The target is a helix-turn-helix domain-containing protein from Bacillaceae.

Target sequence: MTKFVFANVDELREFMDKEVITTSEAIEIIGCSRQNLKQLVDHKTLNPIKSTNRDRLFLRKDIEGYKKKR

Starting nanobody, numbered sequentially along the chain: QVQLQESGGGLVQSGGSLRLSCAASRNISGFIEMGWYRQAPGNQRELVASIILKLFYLYVDSVKGRFTISRDIAENTVYLQMNSLNPEDTAVYYCKGEEDIRDRIYTYWGKGTQVTVSS

Co-folded model of the target and the binder:
């Protein structure tokens, strides 16, 4: 299981600003529709780190990794 | 509603070790944060260590390399392994849990467990 360790809140904020992305950012990177992304999540091809009623958060590396393998 | 129960505190000599446990009354797999805070007399409650979104492990600088936070999902329990303790670690240690249910944030605190480190 991937694990990230931070010495303080500022390191965490900096990492999240660069490496945690929204659904809108993810679909732009992949070049897919929102419906396609939802299917990828429902089928567990992509796994968000957090989901809300309005949005999902992903690791950038997971999205970029999926794009490369496609 | 979630109940958090700390255990494992006590009196230990400087240089010693303790392991704190925090048992939750229900499943913690969906929590956005589980962590440990502490409060010494005359001070504000401060972060010690926390696990955020299952992936992000955050430690305050004064405990880095000495304390390790971990969790056991099957037991709904979070742990704090405290090594190389010194008298400045003396405090009441509180377990915190935080979850998002339908876009509302719920925060839970345990009642605390005393850790006393003698010189």
């Amino acid at each position: 299981m991937t694990k990230f360790v931070f010495a303080n809140v500022d390191e965490l904020r900096e990492f999240m600003d660069k490496e945690v992305i929204t659904t809108s950012e993810a679909i732009e990177i992949i070049g897919c529709s929102r419906q396609n992304l939802k299917q990828l999540v429902d089928h567990k091809t992509l796994n968000p780190i957090k989901s809300t009623n309005r949005d999902r958060l992903f690791l950038r590396k997971d999205i970029e990794g999926y794009k490369k393998k496609r | 509603q979630v109940q958090l129960q700390e255990s494992g505190g006590g009196l230990v000599q400087s240089g010693g070790s303790l392991r704190l446990s925090c048992a939750a009354s229900r499943n913690i797999s969906g929590f956005i944060e589980m962590g440990w805070y502490r409060q010494a007399p005359g001070n504000q409650r401060e972060l010690v260590a926390s696990i955020i979104l299952k992936l992000f492990y955050l430690y305050v600088d004064s405990v880095k390399g000495r304390f390790t936070i971990s969790r056991d999902i099957a037991e709904n329990t979070v742990y704090l392994q405290m090594n190389s303790l010194n008298p400045e670690d003396t405090a009441v240690y509180y377990c915190k849990g935080e979850e998002d249910i339908r876009d509302r944030i719920y925060t839970y605190w345990g009642k605390g467990t005393q850790v006393t480190v003698s010189s």

All structures and effects described here come from computation, and none was measured experimentally.

The first variant, L58Y+Y59A, alters the nanobody's CDR2, where Leu58 contacts target Phe6, Asn8 and Val9, and Tyr59 lies against target Val5 while forming a backbone hydrogen bond with Phe6. It is predicted to bind far worse than the starting sequence, with no reliable binding mode. Crowding at 58 or lost packing at 59 could be responsible.

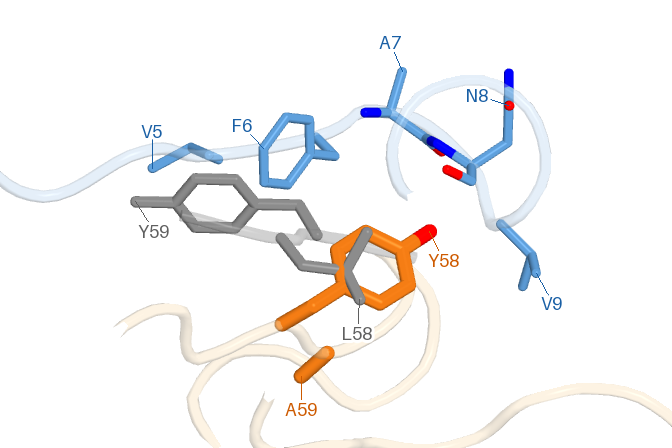
L58Y+Y59A near target Val5, Phe6, Asn8 and Val9, with old side chains gray, new ones orange and target residues blue. Here and below, any dashes link polar atoms that lie close in one sampled model; only those that persist from model to model count as bonds in the text.

L53G+F56I replaces CDR2 Leu53, which rests on target Lys50, and Phe56, which sits among target Phe4, Phe6, Leu12, Phe15 and Ile49. Predicted binding is far worse, and the complex cannot be modelled with confidence. Glycine removes a side chain and isoleucine branches close to the backbone, so either may disturb hydrophobic packing.

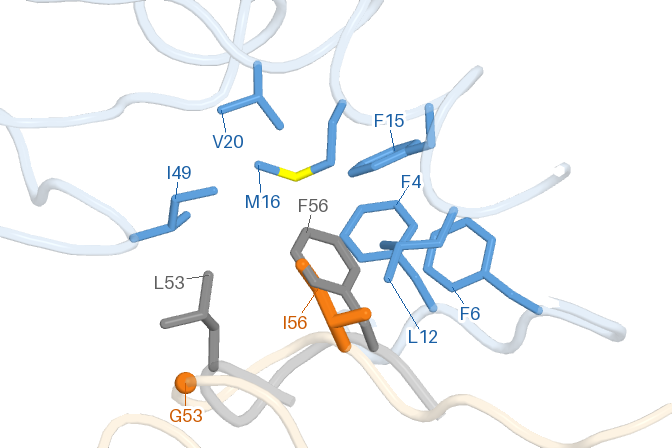
L53G+F56I with target Phe4, Phe6, Leu12, Phe15 and Ile49.

E33L+F56L changes the same Phe56 together with CDR1 Glu33, which has no persistent target contact. This variant is predicted to bind better and becomes the parent sequence. Leu33 also makes no lasting contact, while Leu56 keeps the hydrophobic partners other than Ile49. Binder Leu55 now reaches target Leu59, framework Lys64 meets target Ala7, and CDR3 Asp103 hydrogen-bonds to the target Asn53 backbone. Leucine may fit the cluster more easily, but an indirect effect of E33L cannot be excluded.

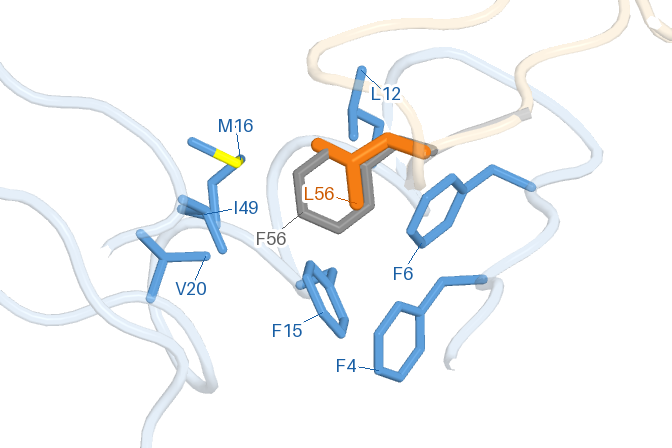
F56L with target Phe4, Phe6, Leu12, Phe15 and Ile49.

In L55F+Y57F, both CDR2 positions pair with a target strand. Leu55 forms a backbone hydrogen bond with target Phe4 and touches Phe4, Ile49 and Leu59; Tyr57 bonds to the backbone of Phe4 and Phe6 and covers Lys3 and Val5. The variant is predicted to bind far worse than the parent sequence and has no dependable placement. Added bulk at 55 and the missing hydroxyl at 57 are both possible causes.

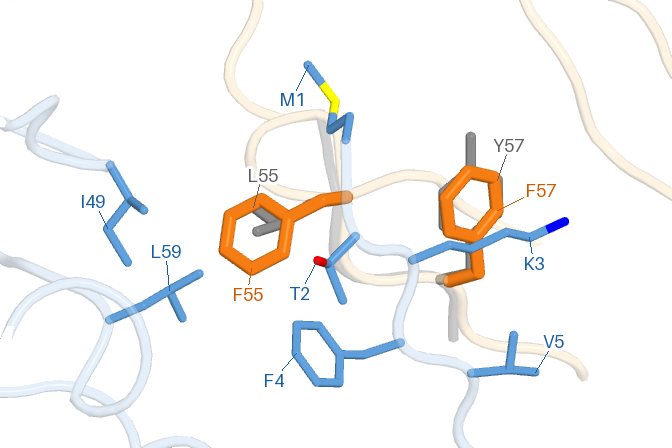
L55F+Y57F with target Lys3, Phe4, Val5, Ile49 and Leu59.

L55Q puts a polar amide in place of Leu55 and its nonpolar contacts with target Phe4, Ile49 and Leu59. Binding is predicted to be better, and the mutation joins E33L+F56L in the parent sequence. Gln55 keeps the backbone bond to Phe4, contacts target Met1 and hydrogen-bonds to the Thr2 backbone, while binder Leu56 gains target Ile49. Glutamine probably has the reach and polarity to engage the target's N terminus without unsettling its neighbor.

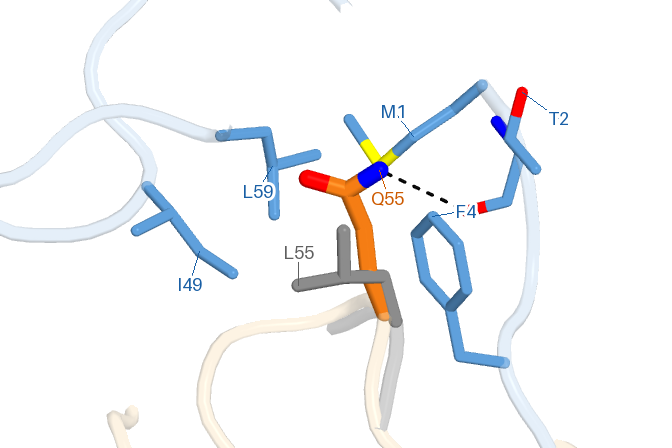
L55Q with target Met1, Thr2, Phe4, Ile49 and Leu59.

L53S shortens binder Leu53, which now lies against both Ile49 and Lys50 of the target. The result is far worse predicted binding. Ser53 hydrogen-bonds to the Ile49 backbone and still touches Lys50, and the backbones of binder Ile32 and Ile52 gain bonds to Lys50, but CDR3 Asp100 loses its salt bridge to that lysine. The new bonds apparently do not replace the salt bridge and leucine's nonpolar surface.

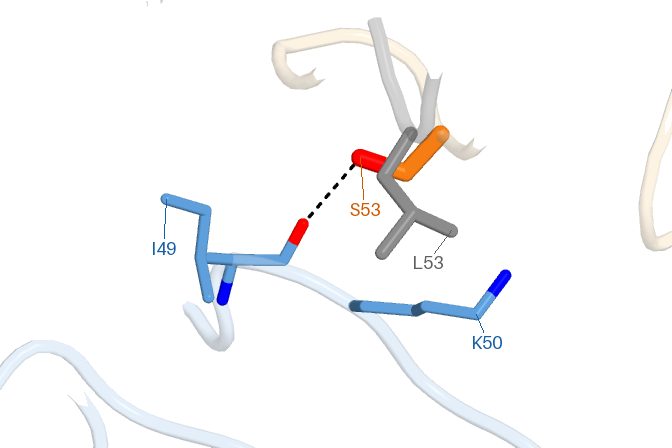
L53S with target Ile49 and Lys50.

Q55E+L58A acts on binder Gln55, which engages target Met1, Thr2 and Phe4, and on Leu58, next to target Phe6, Asn8 and Val9. The pair is predicted to bind far worse, leaving no credible complex. Glutamate cannot donate a side-chain hydrogen bond as glutamine can, and alanine offers little packing surface; either loss might matter.

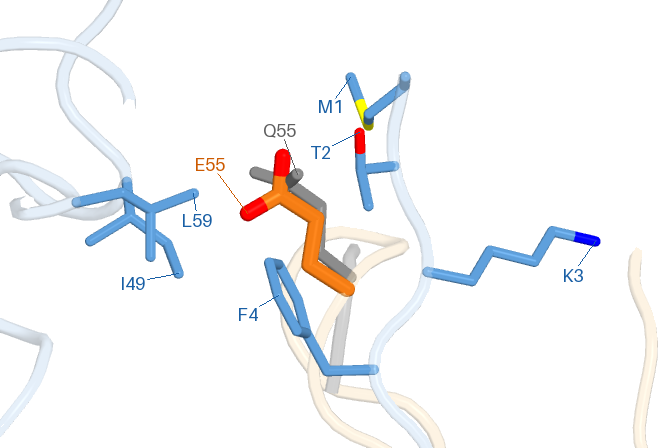
Q55E overlaid on the parent pose, with target Met1, Thr2, Lys3 and Phe4.

L56M exchanges the binder leucine lodged among target Phe4, Phe6, Phe15 and Ile49 for an unbranched side chain. It is predicted to bind worse. Met56 retains Phe6 and Phe15 but trades Phe4 and Ile49 for the helical residues Leu12 and Met16, while binder Gln55 settles against Phe4. Shape therefore seems to matter here as well as hydrophobicity.

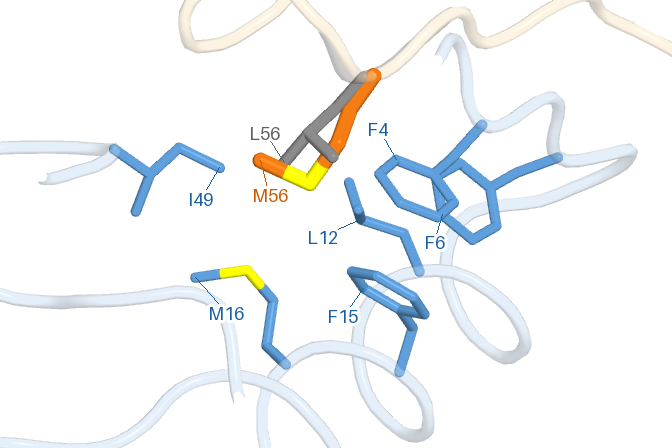
L56M with target Phe4, Phe6, Leu12, Phe15, Met16 and Ile49.

Y59H+R102S involves binder Tyr59, which contacts target Val5 and the Phe6 backbone, and CDR3 Arg102, which only grazes target Asn53. Predicted binding is essentially unchanged, and the parent sequence is retained. His59 keeps the backbone bond without the Val5 contact, and Ser102 remains peripheral. The main chain at 59 may matter more than the tyrosine ring.

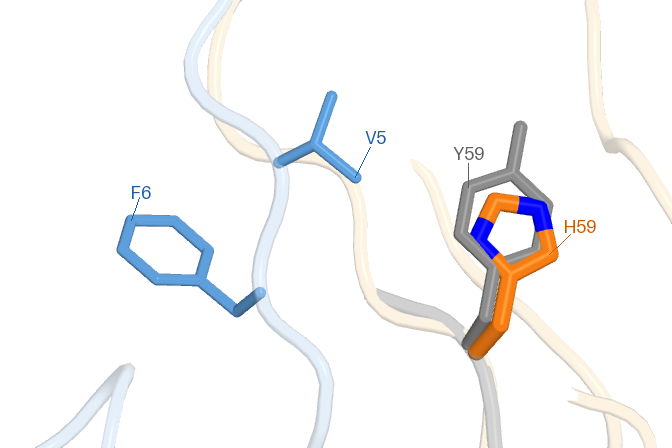
Y59H with target Val5 and Phe6.

I32L+L56T combines a change at CDR1 Ile32, in marginal contact with target Lys50, with one at Leu56 in the target's hydrophobic cluster. The variant is predicted to bind far worse, and its position on the target is uncertain. Small, polar threonine is plausibly a poor match for the phenylalanines, although its effect is not isolated.

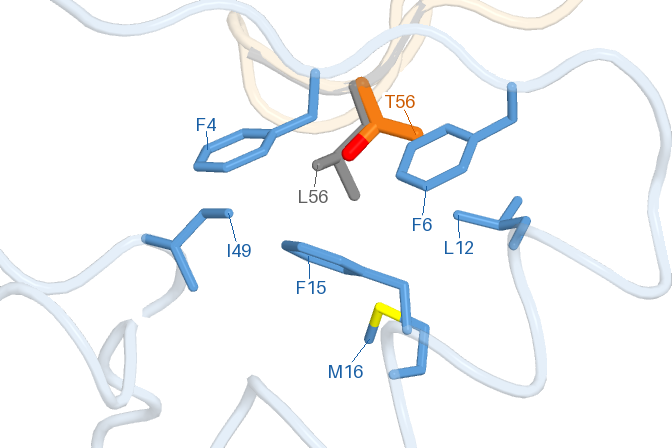
L56T overlaid on the parent pose, with target Phe4, Phe6, Phe15 and Ile49.

I52Y+L56A enlarges CDR2 Ile52, which just brushes target Leu12, and trims Leu56 in the same cluster. Far worse binding is predicted, with no convincing arrangement of the chains. Alanine could leave a cavity, and tyrosine could crowd the loop.

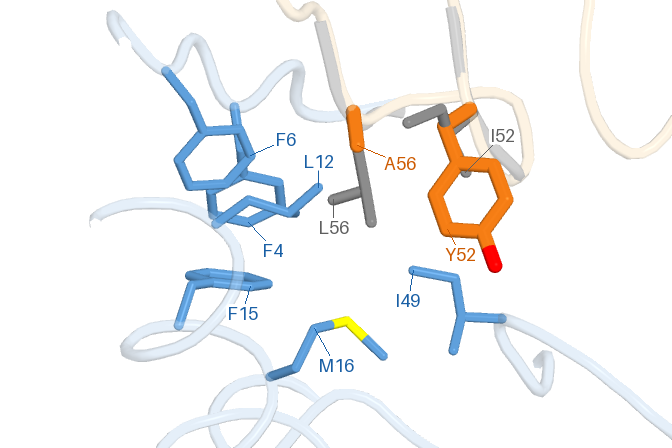
I52Y+L56A overlaid on the parent pose, with target Phe4, Phe6, Leu12, Phe15 and Ile49.

L53E introduces a negative charge where binder Leu53 meets target Ile49 and Lys50. Despite the nearby lysine, it is predicted to bind far worse and yields no trustworthy complex. Together with L53S, this suggests that the position needs nonpolar contact with Ile49 and the aliphatic part of Lys50.

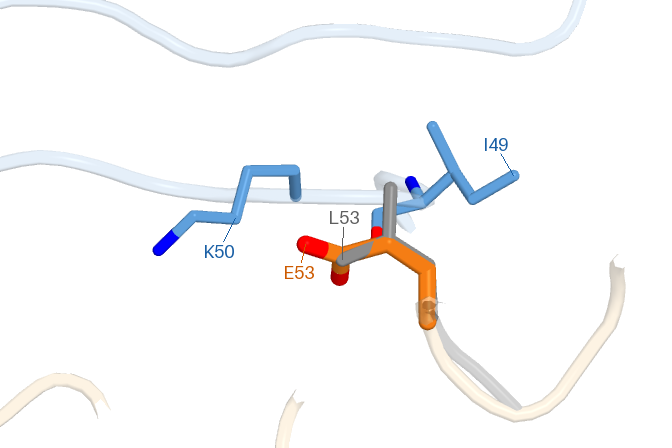
L53E overlaid on the parent pose, with target Ile49 and Lys50.

Q55K places a positive charge at binder Gln55, the residue that contacts target Met1 and bonds to the Thr2 and Phe4 backbone. Predicted binding becomes far worse. Lys55 keeps Met1 and the Phe4 bond but not the Thr2 bond; binder Leu56 also loses target Ile49, and Leu58 loses Val9. The longer, charged side chain appears to loosen packing along CDR2.

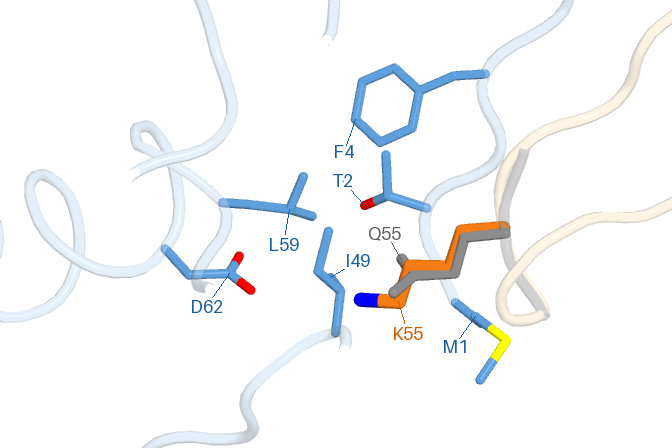
Q55K with target Met1, Thr2, Phe4, Ile49, Leu59 and Asp62.

L56Y restores an aromatic ring at the binder position facing target Phe4, Phe6, Phe15 and Ile49. This variant is predicted to bind far worse, and no well-defined complex emerges. Because the starting phenylalanine was accommodated, the likely difficulty is the hydroxyl, which adds length and polarity in a nonpolar site.

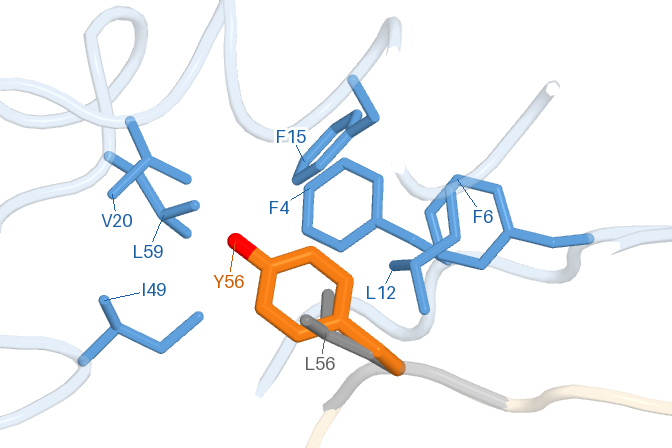
L56Y overlaid on the parent pose, with target Phe4, Phe6, Leu12, Phe15 and Ile49.

L53P+Y57P substitutes binder Leu53, beside target Ile49 and Lys50, and Tyr57, which covers target Lys3 and Val5 and pairs with the Phe4 and Phe6 backbone. The prediction is far worse binding, without a reliable model of the complex. Proline lacks a backbone NH and could break the strand pairing at 57, though the loss of Leu53 might suffice.

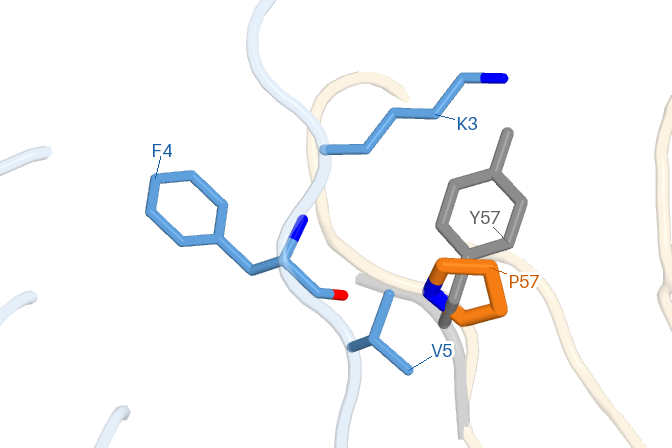
Y57P overlaid on the parent pose, with target Lys3, Phe4 and Val5.

Q55N shortens by one methylene the binder amide that reaches target Met1 and Thr2. It is predicted to bind far worse. Asn55 nevertheless keeps Met1 and the bonds to Thr2 and Phe4 and adds packing against Phe4, while binder Ile32 gains target Lys50. Binder Leu53 and Leu56, however, both lose target Ile49. The shorter amide may hold its bond only by shifting the loop, although the contacts do not fully explain so large an effect.

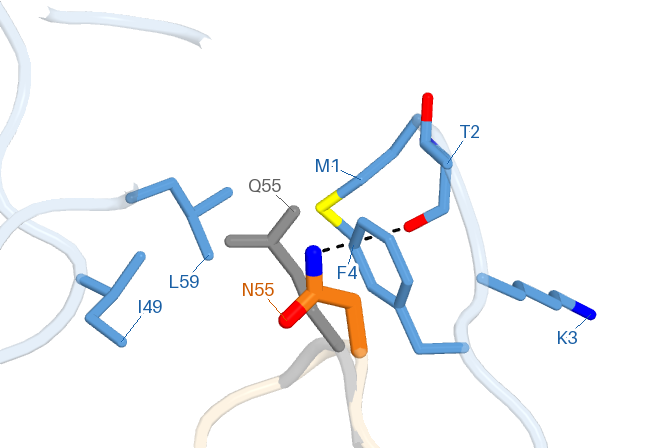
Q55N with target Met1, Thr2, Phe4 and Ile49.

R102K preserves the charge of CDR3 Arg102, which is in faint contact with target Asn53. The variant is predicted to bind about as well as the parent sequence and is not carried forward. Lys102 is equally peripheral, which probably explains the tolerance, and binder Lys64 loses target Ala7 at no evident cost.

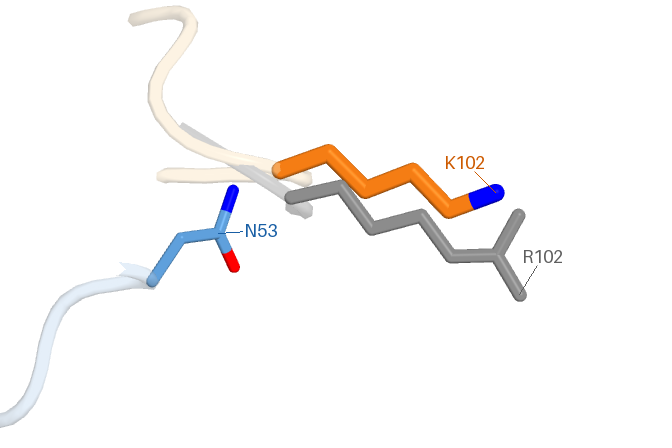
R102K with target Asn53.

Q55V replaces binder Gln55, the partner of target Met1 and Thr2, with a short, branched hydrophobe. Binding is predicted to be far worse. Val55 touches Thr2 and Phe4 and keeps the Phe4 backbone bond, but the Met1 contact and Thr2 bond disappear. As with lysine and asparagine, binder Leu56 loses target Ile49, suggesting that glutamine helps to seat this neighbor.

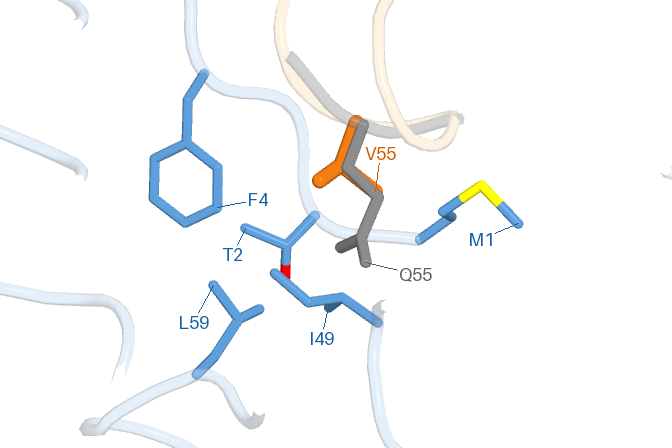
Q55V with target Met1, Thr2, Phe4 and Ile49.

The best design overall carries E33L+L55Q+F56L. It is predicted to bind far better than the starting nanobody, and its interface is modelled with confidence.

Final sequence: QVQLQESGGGLVQSGGSLRLSCAASRNISGFILMGWYRQAPGNQRELVASIILKQLYLYVDSVKGRFTISRDIAENTVYLQMNSLNPEDTAVYYCKGEEDIRDRIYTYWGKGTQVTVSS

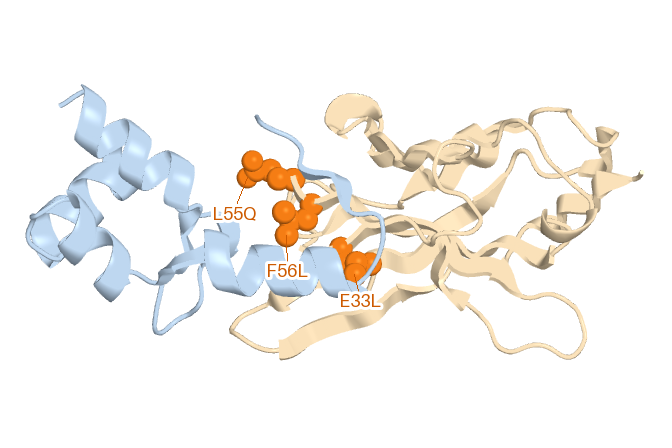
The final complex, with the target pale blue, the nanobody pale orange and side chains that differ from the start as orange spheres.

The predictions favor a binder whose CDR2 pairs with the target's N-terminal strand, using the backbone of positions 55, 57 and 59 to bond with target Phe4 and Phe6. They favor glutamine at 55, reaching target Met1 and Thr2, and leucine at 56, among target Phe4, Phe6, Phe15 and Ile49. Binder Leu53 supplies nonpolar contact with target Ile49 and Lys50, and Asp100 forms a salt bridge with that lysine. Binder Tyr57 and Leu58 seem best retained, although neither was changed alone, while 102 and probably 59 allow some variation. The predictions disfavor small polar or acidic residues at 53; lysine, asparagine or valine at 55; and tyrosine or, less severely, methionine at 56.